# A nanobody interface on Phlebotominae Cyclin-Q

The surface that the nanobody covers on Cyclin-Q from Phlebotominae is formed mostly by helices, with neighbouring loops at its edges. It mixes leucines and aromatic residues with acidic side chains and exposed backbone groups. All structures here are computed, and every effect on binding is a judgement drawn from the predicted interface, not a measurement.

Target sequence: MKDVVIDLHARESNKGSRNGVTDYRKSQAAGLPARFLFECSIKLNQKPLTSAMAAIIFHRFYKEVETNKTIYDEFLIAASALYLAGKLKDDPVKIRDVINVTHNTLNRGTAPLELDDEYWTLRDAIVQAELLITRMLKFDLSTVHPHKYMLHYMKSLQGWLGMAMWNSTPIAKTAAAFLQDFHHSPDILNYKPSHIAICCLSLAMQTYGIQVPLTNESNETTYWYNAFVSDLPKVQHWELCDKILKIYETTRGDTKFYNN

Starting nanobody: QVQLVESGGGLVQSGDSLRLSCTASGRTFRKYKVGWYRQAPGKRRELVADILASIFIRYADSVKGRFTISRDNTKDTVYLQMNSLKPEDTAVYYCNALRILDGEEYWGKGTQVTVSS

A model of the two together, with the target as the first chain:
């Protein structure tokens, strides 16, 4: 589990490109559009839940258009997903800000966009893509997020571990980082939000060598999370934890989530 | 009703440059994704490059760094500047215009590009 903490730091060092920033037009790295989505979300000052929603919209869109996914520019879809998510989560951003952040992020170091033909063309593209996303998702934009489950489970863990242990380790911060990082992968669509929350917390506790006290007889077949769910066997818990950890290994291979 | 006219193809030697143009008649390009596709004999048609607005630009891996796509909305024209041409670039090059929202799509008749060794 220490290797996971090391992988988080390796992920930070892999953010770098020329001048410590990603050139999205030239890079061949895996997960590039999701990375662009989260960079733009930070620049737009959107809340974490809004960014998570945008990522879910993005992944659902590409799952829906599977056979035609090369038609749609991934950065355009990412920018439009951010705009749509803002409206859905009562964290709205102005279309002008989305246009400017998108342009600046894809064209680093260039002059700001003027209100000319190029600006209005970008605006039209983002609005068209937003409407396309909504139509392709068949107007079903509701989502159950892992965040509420993770907060609920952390409250119980805090009680079980005690405030001294809880305050001495960054379990909450580490679990939140695993959760945010897992939103970079389309695999997040394949798991229950409650299970994702459990696995993020399991990985965080394992990173710091923390175990939840259980009775002797229940410890062999009963795990800390069985207090919350009955449908997560050890094998499936391990498989999801492995999926989350795999996202830190994507920079080793030539894996591209949506290209090719 | 809308027609796309390609021009600028021809026969050149390896290492040469060509510039293809695609001009629309009867409507503006501004709201369309415009792309260049190519088809070599016995092969499937493949995307070479496309452009939406000024910043959503994509290139096939085989042409990155050699080809540049651009557009001039005042002339309803999209250009493909092809540098450092290779025999493998020999194909019929087609212009495509696609409106993303509803899939309204137009194809040109194509222009031949031949690169000799």
């Amino acid at each position: 589990m220490k290797d996971v903490v090391i992988d988080l730091h390796a992920r930070e060092s892999n953010k770098g490109s020329r001048n410590g920033v990603t050139d999205y037009r030239k890079s061949q790295a895996a997960g590039l559009p999701a990375r662009f989505l989260f960079e733009c979300s930070i620049k737009l000052n959107q809340k974490p839940l809004t960014s998570a929603m945008a990522a879910i919209i993005f992944h659902r869109f590409y799952k829906e258009v599977e056979t035609n996914k090369t038609i749609y520019d991934e950065f355009l879809i990412a920018a439009s997903a951010l705009y749509l998510a803002g409206k859905l989560k009562d964290d709205p951003v102005k279309i002008r800000d989305v246009i400017n952040v998108t342009h600046n992020t894809l064209n680093r170091g260039t002059a700001p966009l003027e209100l000319d033909d190029e600006y209005w063309t970008l605006r039209d593209a983002i609005v068209q893509a937003e409407l396309l996303i909504t139509r392709m998702l068949k107007f079903d934009l509701s989502t159950v997020h892992p965040h509420k489950y993770m907060l609920h489970y952390m409250k119980s863990l805090q009680g079980w571990l005690g405030m001294a242990m809880w305050n001495s380790t960054p379990i909450a911060k580490t679990a939140a980082a695993f959760l945010q990082d897992f939103h970079h992968s389309p695999d997040i669509l394949n798991y229950k939000p409650s299970h994702i929350a459990i696995c993020c917390l399991s990985l965080a506790m394992q990173t710091y060598g923390i175990q939840v006290p259980l009775t002797n007889e229940s410890n062999e077949t009963t795990y800390w999370y069985n207090a919350f769910v009955s449908d997560l066997p050890k094998v499936q818990h391990w498989e999801l934890c492995d999926k989350i950890l795999k996202i830190y290994e994507t920079t080793r291979g030539d894996t591209k989530f949506y290209n090719n | 009703q809308v027609q796309l006219v390609e021009s600028g193809g021809g026969l050149v030697q390896s290492g040469d440059s060509l510039r293809l143009s695609c001009t629309a008649s009867g409507r503006t390009f501004r709201k369309y994704k415009v792309g260049w596709y190519r088809q070599a004999p016995g092969k499937r048609r493949e995307l070479v490059a496309d452009i939406l607005a000024s910043i959503f630009i994509r290139y096939a891996d085989s042409v990155k760094g050699r080809f540049t796509i651009s557009r001039d909305n005042t002339k309803d024209t999209v250009y493909l500047q092809m540098n450092s041409l290779k025999p493998e670039d020999t194909a019929v090059y087609y212009c495509n215009a696609l409106r993303i929202l509803d899939g309204e799509e137009y194809w040109g008749k194509g222009t031949q590009v031949t690169v000799s060794s």

Numbering runs sequentially along each chain, without an antibody numbering scheme. Each candidate makes one change to the template, the best design so far.

## CDR2 and the target's L106 and L122

The first candidate, I55G, removes a CDR2 side chain that rests against the target's T102, H103, L106 and L122, while the residue's backbone hydrogen-bonds to R25. The change is predicted to be damaging. No reliable binding pose emerges, probably because glycine leaves this largely nonpolar patch uncovered and makes the loop more flexible.

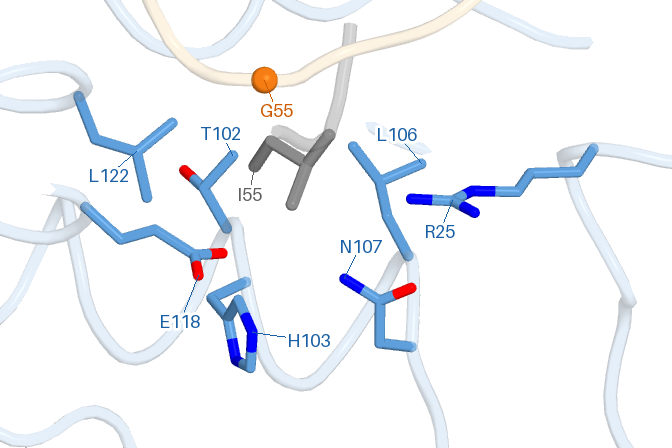
I55G is overlaid on the template's pose near target T102, H103, L106 and L122, with the old side chain gray, the new residue orange and target residues blue. Here and below, any dashes link polar atoms that lie close in one sampled model; the text counts only contacts that most of the models share.

## The target's I71 and the adjoining surface

L98V shortens a CDR3 leucine that only grazes the target's I71. The prediction is that this is damaging, and the complex cannot be placed with confidence. So light a contact hardly explains the result; valine's branching next to the backbone may disturb the base of the loop.

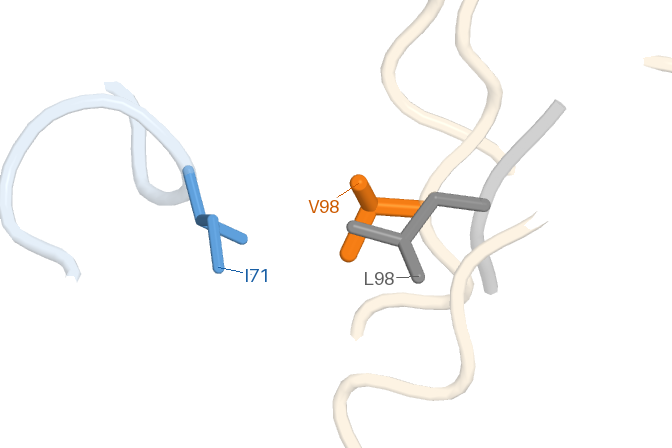
L98V is shown beside target I71.

In CDR1, K33 lies against the target's I71 and hydrogen-bonds to its backbone. K33R is predicted to be damaging. The candidate has no dependable pose, which suggests that the broad guanidinium group fits poorly here even though it can donate hydrogen bonds.

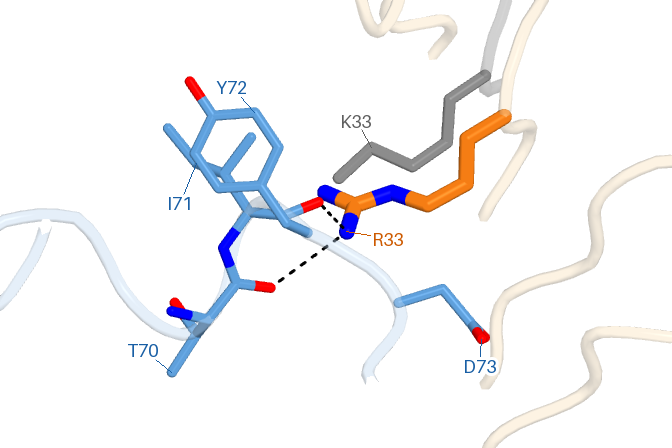
K33R is shown with target T70, I71, Y72 and D73.

I55N puts a polar amide in place of the isoleucine that covers the target's T102, H103, L106 and L122. This too is predicted to be damaging, and the binding mode becomes uncertain. Asparagine is close to isoleucine in size, but burying its amide against leucines would cost hydrogen bonds to water.

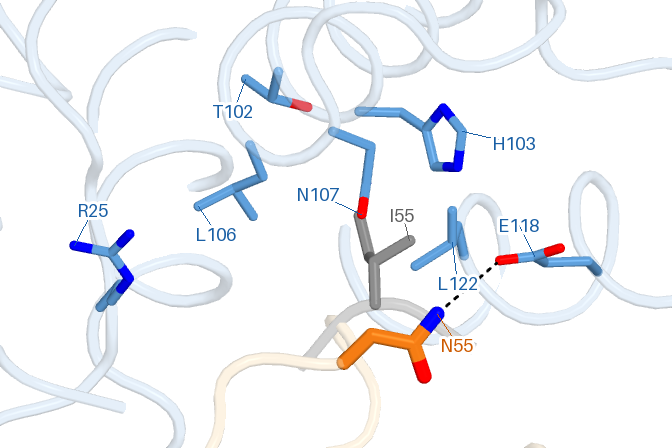
I55N is shown among target R25, T102, H103, L106 and L122.

L98T replaces the leucine at the edge of the target's I71 with a small polar residue. A damaging effect is predicted, with no trustworthy pose. Threonine and valine are both shorter than leucine and branched at the beta carbon, so shape may matter more than polarity here.

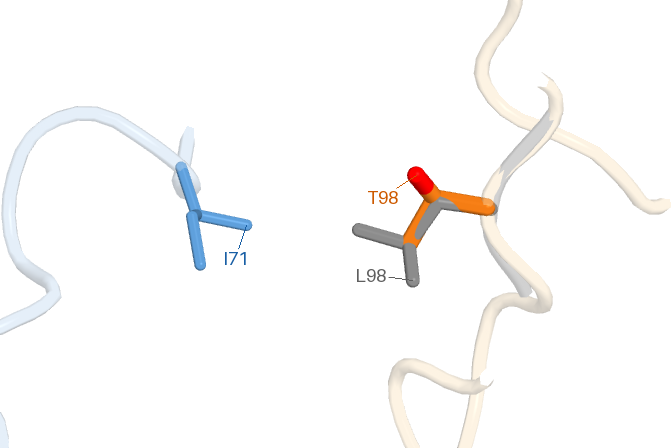
L98T is overlaid on the template's pose next to target I71.

I55Y introduces an aromatic ring where isoleucine meets the target's T102, H103, L106 and L122. It is predicted to be damaging. No clear pose results, and a plausible reason is that the long, flat ring cannot settle into a space suited to a compact side chain.

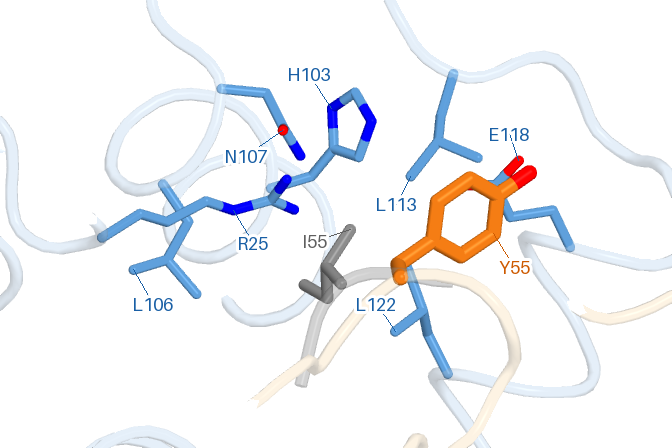
I55Y is overlaid on the template's pose near target H103, L106, L113 and L122.

K33Q exchanges the lysine that touches the target's I71 and bonds to its backbone for a neutral amide. The change is predicted to be strongly advantageous, and this candidate becomes the template. Q33 keeps the hydrogen bond but no longer packs against I71. Elsewhere, binder L52 reaches target L76 and the backbone of binder S54 bonds to E118, while binder A53, I55 and I100 lose their respective contacts with T121, R25 and L132. Since glutamine outperforms both lysine and arginine, a shorter, uncharged donor probably lets the nanobody seat more comfortably.

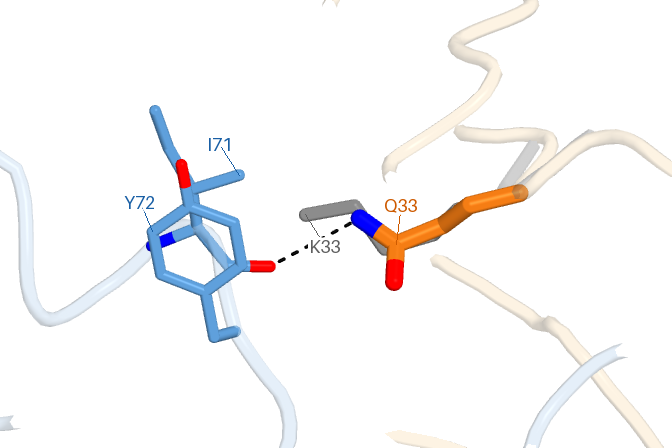
K33Q is shown with target I71 and Y72.

## The nonpolar contacts of CDR2 and CDR3

F56P, made on the template that now carries Q33, removes a CDR2 ring lying among the target's D73, F75, L76, T102, L106 and L122. The change is predicted to be severely damaging, and the nanobody has no well-defined position. Proline cannot fill the same space and also restricts the backbone, so either effect may contribute.

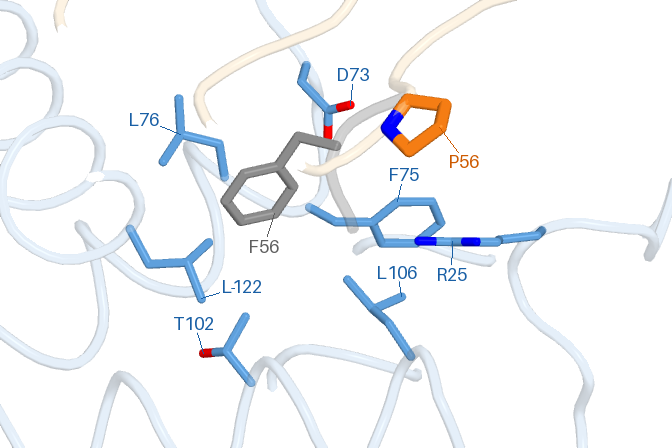
F56P is overlaid on the template's pose among target D73, F75, L76, T102, L106 and L122.

In CDR3, I100 sits against the target's Y72, Q128 and A129. I100K is predicted to be highly damaging. A reliable pose is lost, perhaps because lysine brings extra length and a charge into a mostly nonpolar recess.

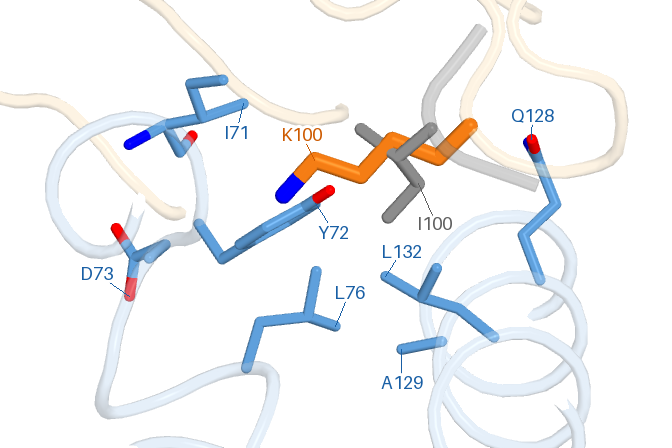
I100K is overlaid on the template's pose near target Y72, L76, Q128, A129 and L132.

I100W offers the same Y72, Q128 and A129 a much larger hydrophobic partner than isoleucine. The predicted effect is again very damaging, with no convincing pose. Taken with the lysine result, this suggests that the site needs a compact shape as well as nonpolar character.

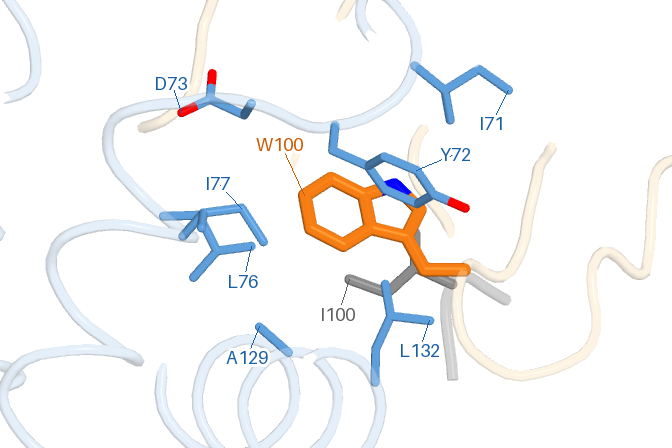
I100W is shown with target I71, Y72, L76, A129 and L132.

I55G recurs on the Q33 template, where isoleucine still covers the target's T102, H103, L106 and L122 but lacks the bond to R25. Here it is predicted to be severely damaging, and the pose is again unresolved. Because that bond is already absent, lost packing or a looser loop is the likelier cause.

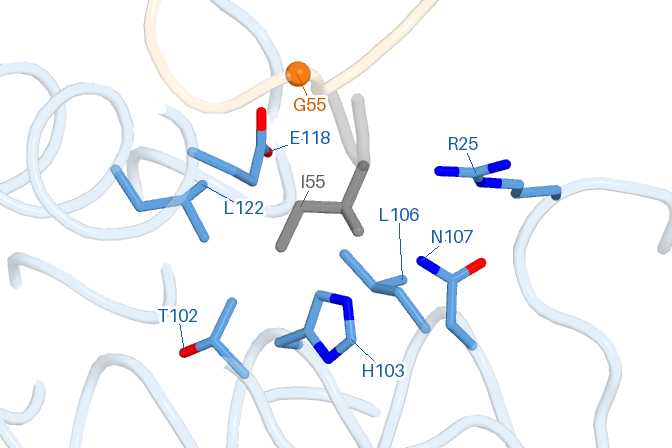
I55G is overlaid on the Q33 template's pose near target T102, H103, L106 and L122.

## The polar rim around the target's E118 and D124

S54P alters a CDR2 serine whose backbone bonds to the target's R25 and E118 and whose hydroxyl also bonds to E118. The change is predicted to be damaging. P54 keeps the bond to R25 but merely rests against E118. Proline has neither a hydroxyl nor a backbone NH, and the missing NH may matter most, since it cannot be supplied by adjusting the pose.

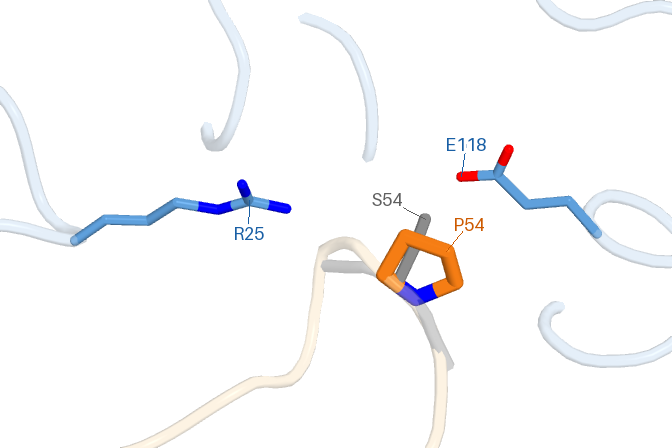
S54P is shown with target R25 and E118.

K31R changes a CDR1 lysine whose backbone bonds to the target's Q128. It is predicted to be tolerated, with no clear gain, so the template stays. R31 forms a salt bridge with the target's D124 in place of that bond, and binder L52 loses touch with L76. These gains and losses may roughly cancel.

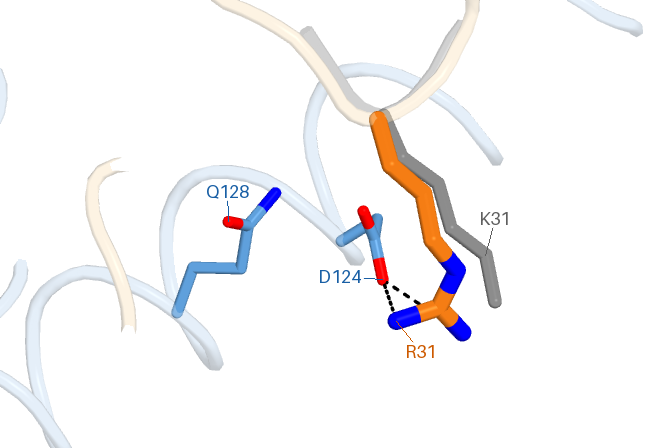
K31R is shown with target D124 and Q128.

K31Q puts a neutral amide at the same position, where the lysine's backbone bonds to the target's Q128. This is predicted to be highly damaging, and no confident binding mode remains. As lysine and arginine both serve, positive charge near the target's D124 probably matters, even without a steady salt bridge.

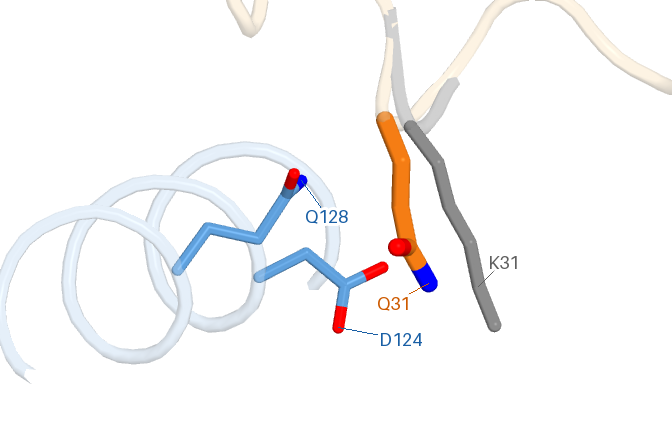
K31Q is overlaid on the template's pose beside target D124 and Q128.

S54D makes an acid of the serine that bonds to the target's R25 and E118. The change is predicted to be tolerated, leaving the template as it is. D54 keeps both backbone bonds but loses the side-chain bond and sits close to the like charge of E118. Binder I55 regains its bond to R25, while framework N73 loses one to the target's D117. Set beside proline, this suggests that the backbone matters more than the hydroxyl.

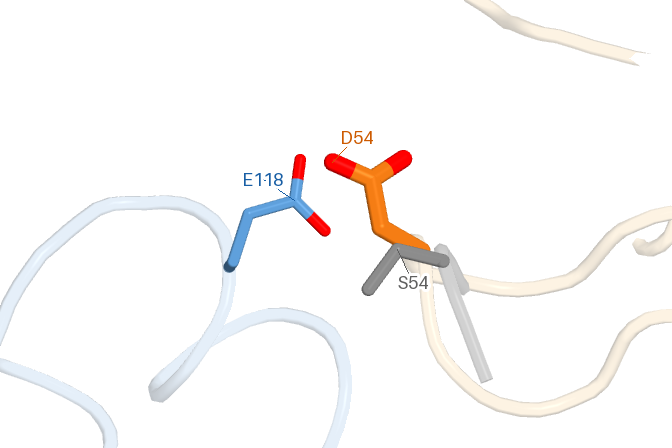
S54D is shown beside target E118.

## CDR1 and the CDR2 contact patch

Y32L replaces a CDR1 tyrosine that has no steady contact with the target. The change is predicted to be advantageous and joins Q33 in the template. L32 has no steady contact either. Binder I55 recovers its backbone bond to R25, whereas binder R30 leaves T121 and binder N73 loses its bond to D117. These shifts do not explain the gain, which may arise indirectly from the shape of CDR1.

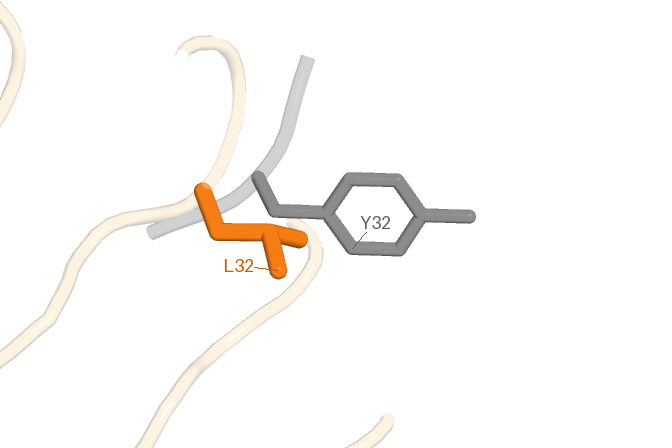
Y32L is shown with no target residue close enough to draw.

On the Y32L + K33Q template, I55Y replaces an isoleucine that bonds to the target's R25 and covers T102, H103, L106 and L122. It is predicted to be severely damaging. Y55 hydrogen-bonds to T102 and to the backbones of T102 and H103, and still touches H103 and L122. However, the R25 bond and the packing on T102 and L106 disappear, and binder F56 also loses T102. The new polar bonds apparently cannot make up for the disturbed nonpolar fit.

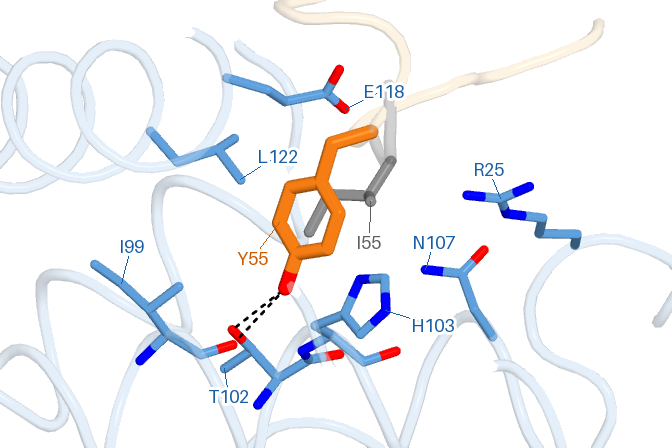
I55Y is shown with target R25, T102, H103 and L122.

## The resulting complex

The best design carries Y32L + K33Q. It is predicted to bind far better than the starting nanobody, although its modelled interface is only moderately confident.

Final nanobody: QVQLVESGGGLVQSGDSLRLSCTASGRTFRKLQVGWYRQAPGKRRELVADILASIFIRYADSVKGRFTISRDNTKDTVYLQMNSLKPEDTAVYYCNALRILDGEEYWGKGTQVTVSS

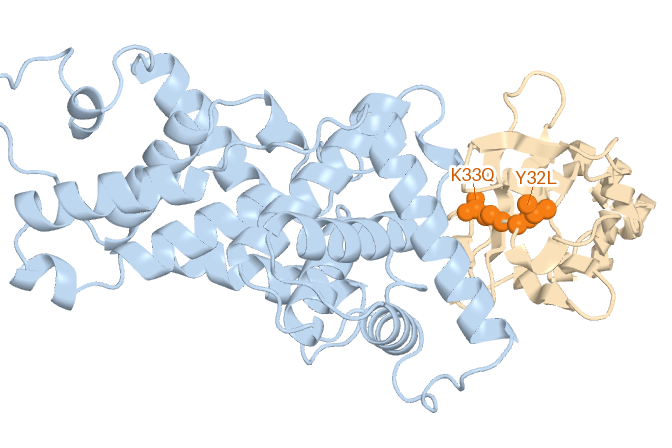
The whole complex is shown with the target pale blue, the nanobody pale orange and the changed side chains as orange spheres.

## What the target wants from a binder

The predictions favor closely fitting nonpolar side chains at the core. Binder I55 and F56 share the target's T102, L106 and L122, with the phenylalanine extending to F75 and L76. In CDR3, I100 meets L76, Q128 and A129, and L98 meets I71 and Y72.

Around this core, the predictions favor a neutral hydrogen-bond donor, glutamine, at binder position 33, facing the backbone of I71. They also favor lysine or arginine at position 31 near D124, and a residue at 54 that can offer a backbone NH to E118, such as serine or aspartate. Leucine is preferred to tyrosine at 32, seemingly for indirect reasons.

The changes to avoid are glycine, asparagine or tyrosine at 55, proline at 54 or 56, short beta-branched residues at 98, lysine or tryptophan at 100, arginine at 33 and loss of the charge at 31. In these models, added bulk or extra hydrogen bonds do not substitute for a snug nonpolar fit.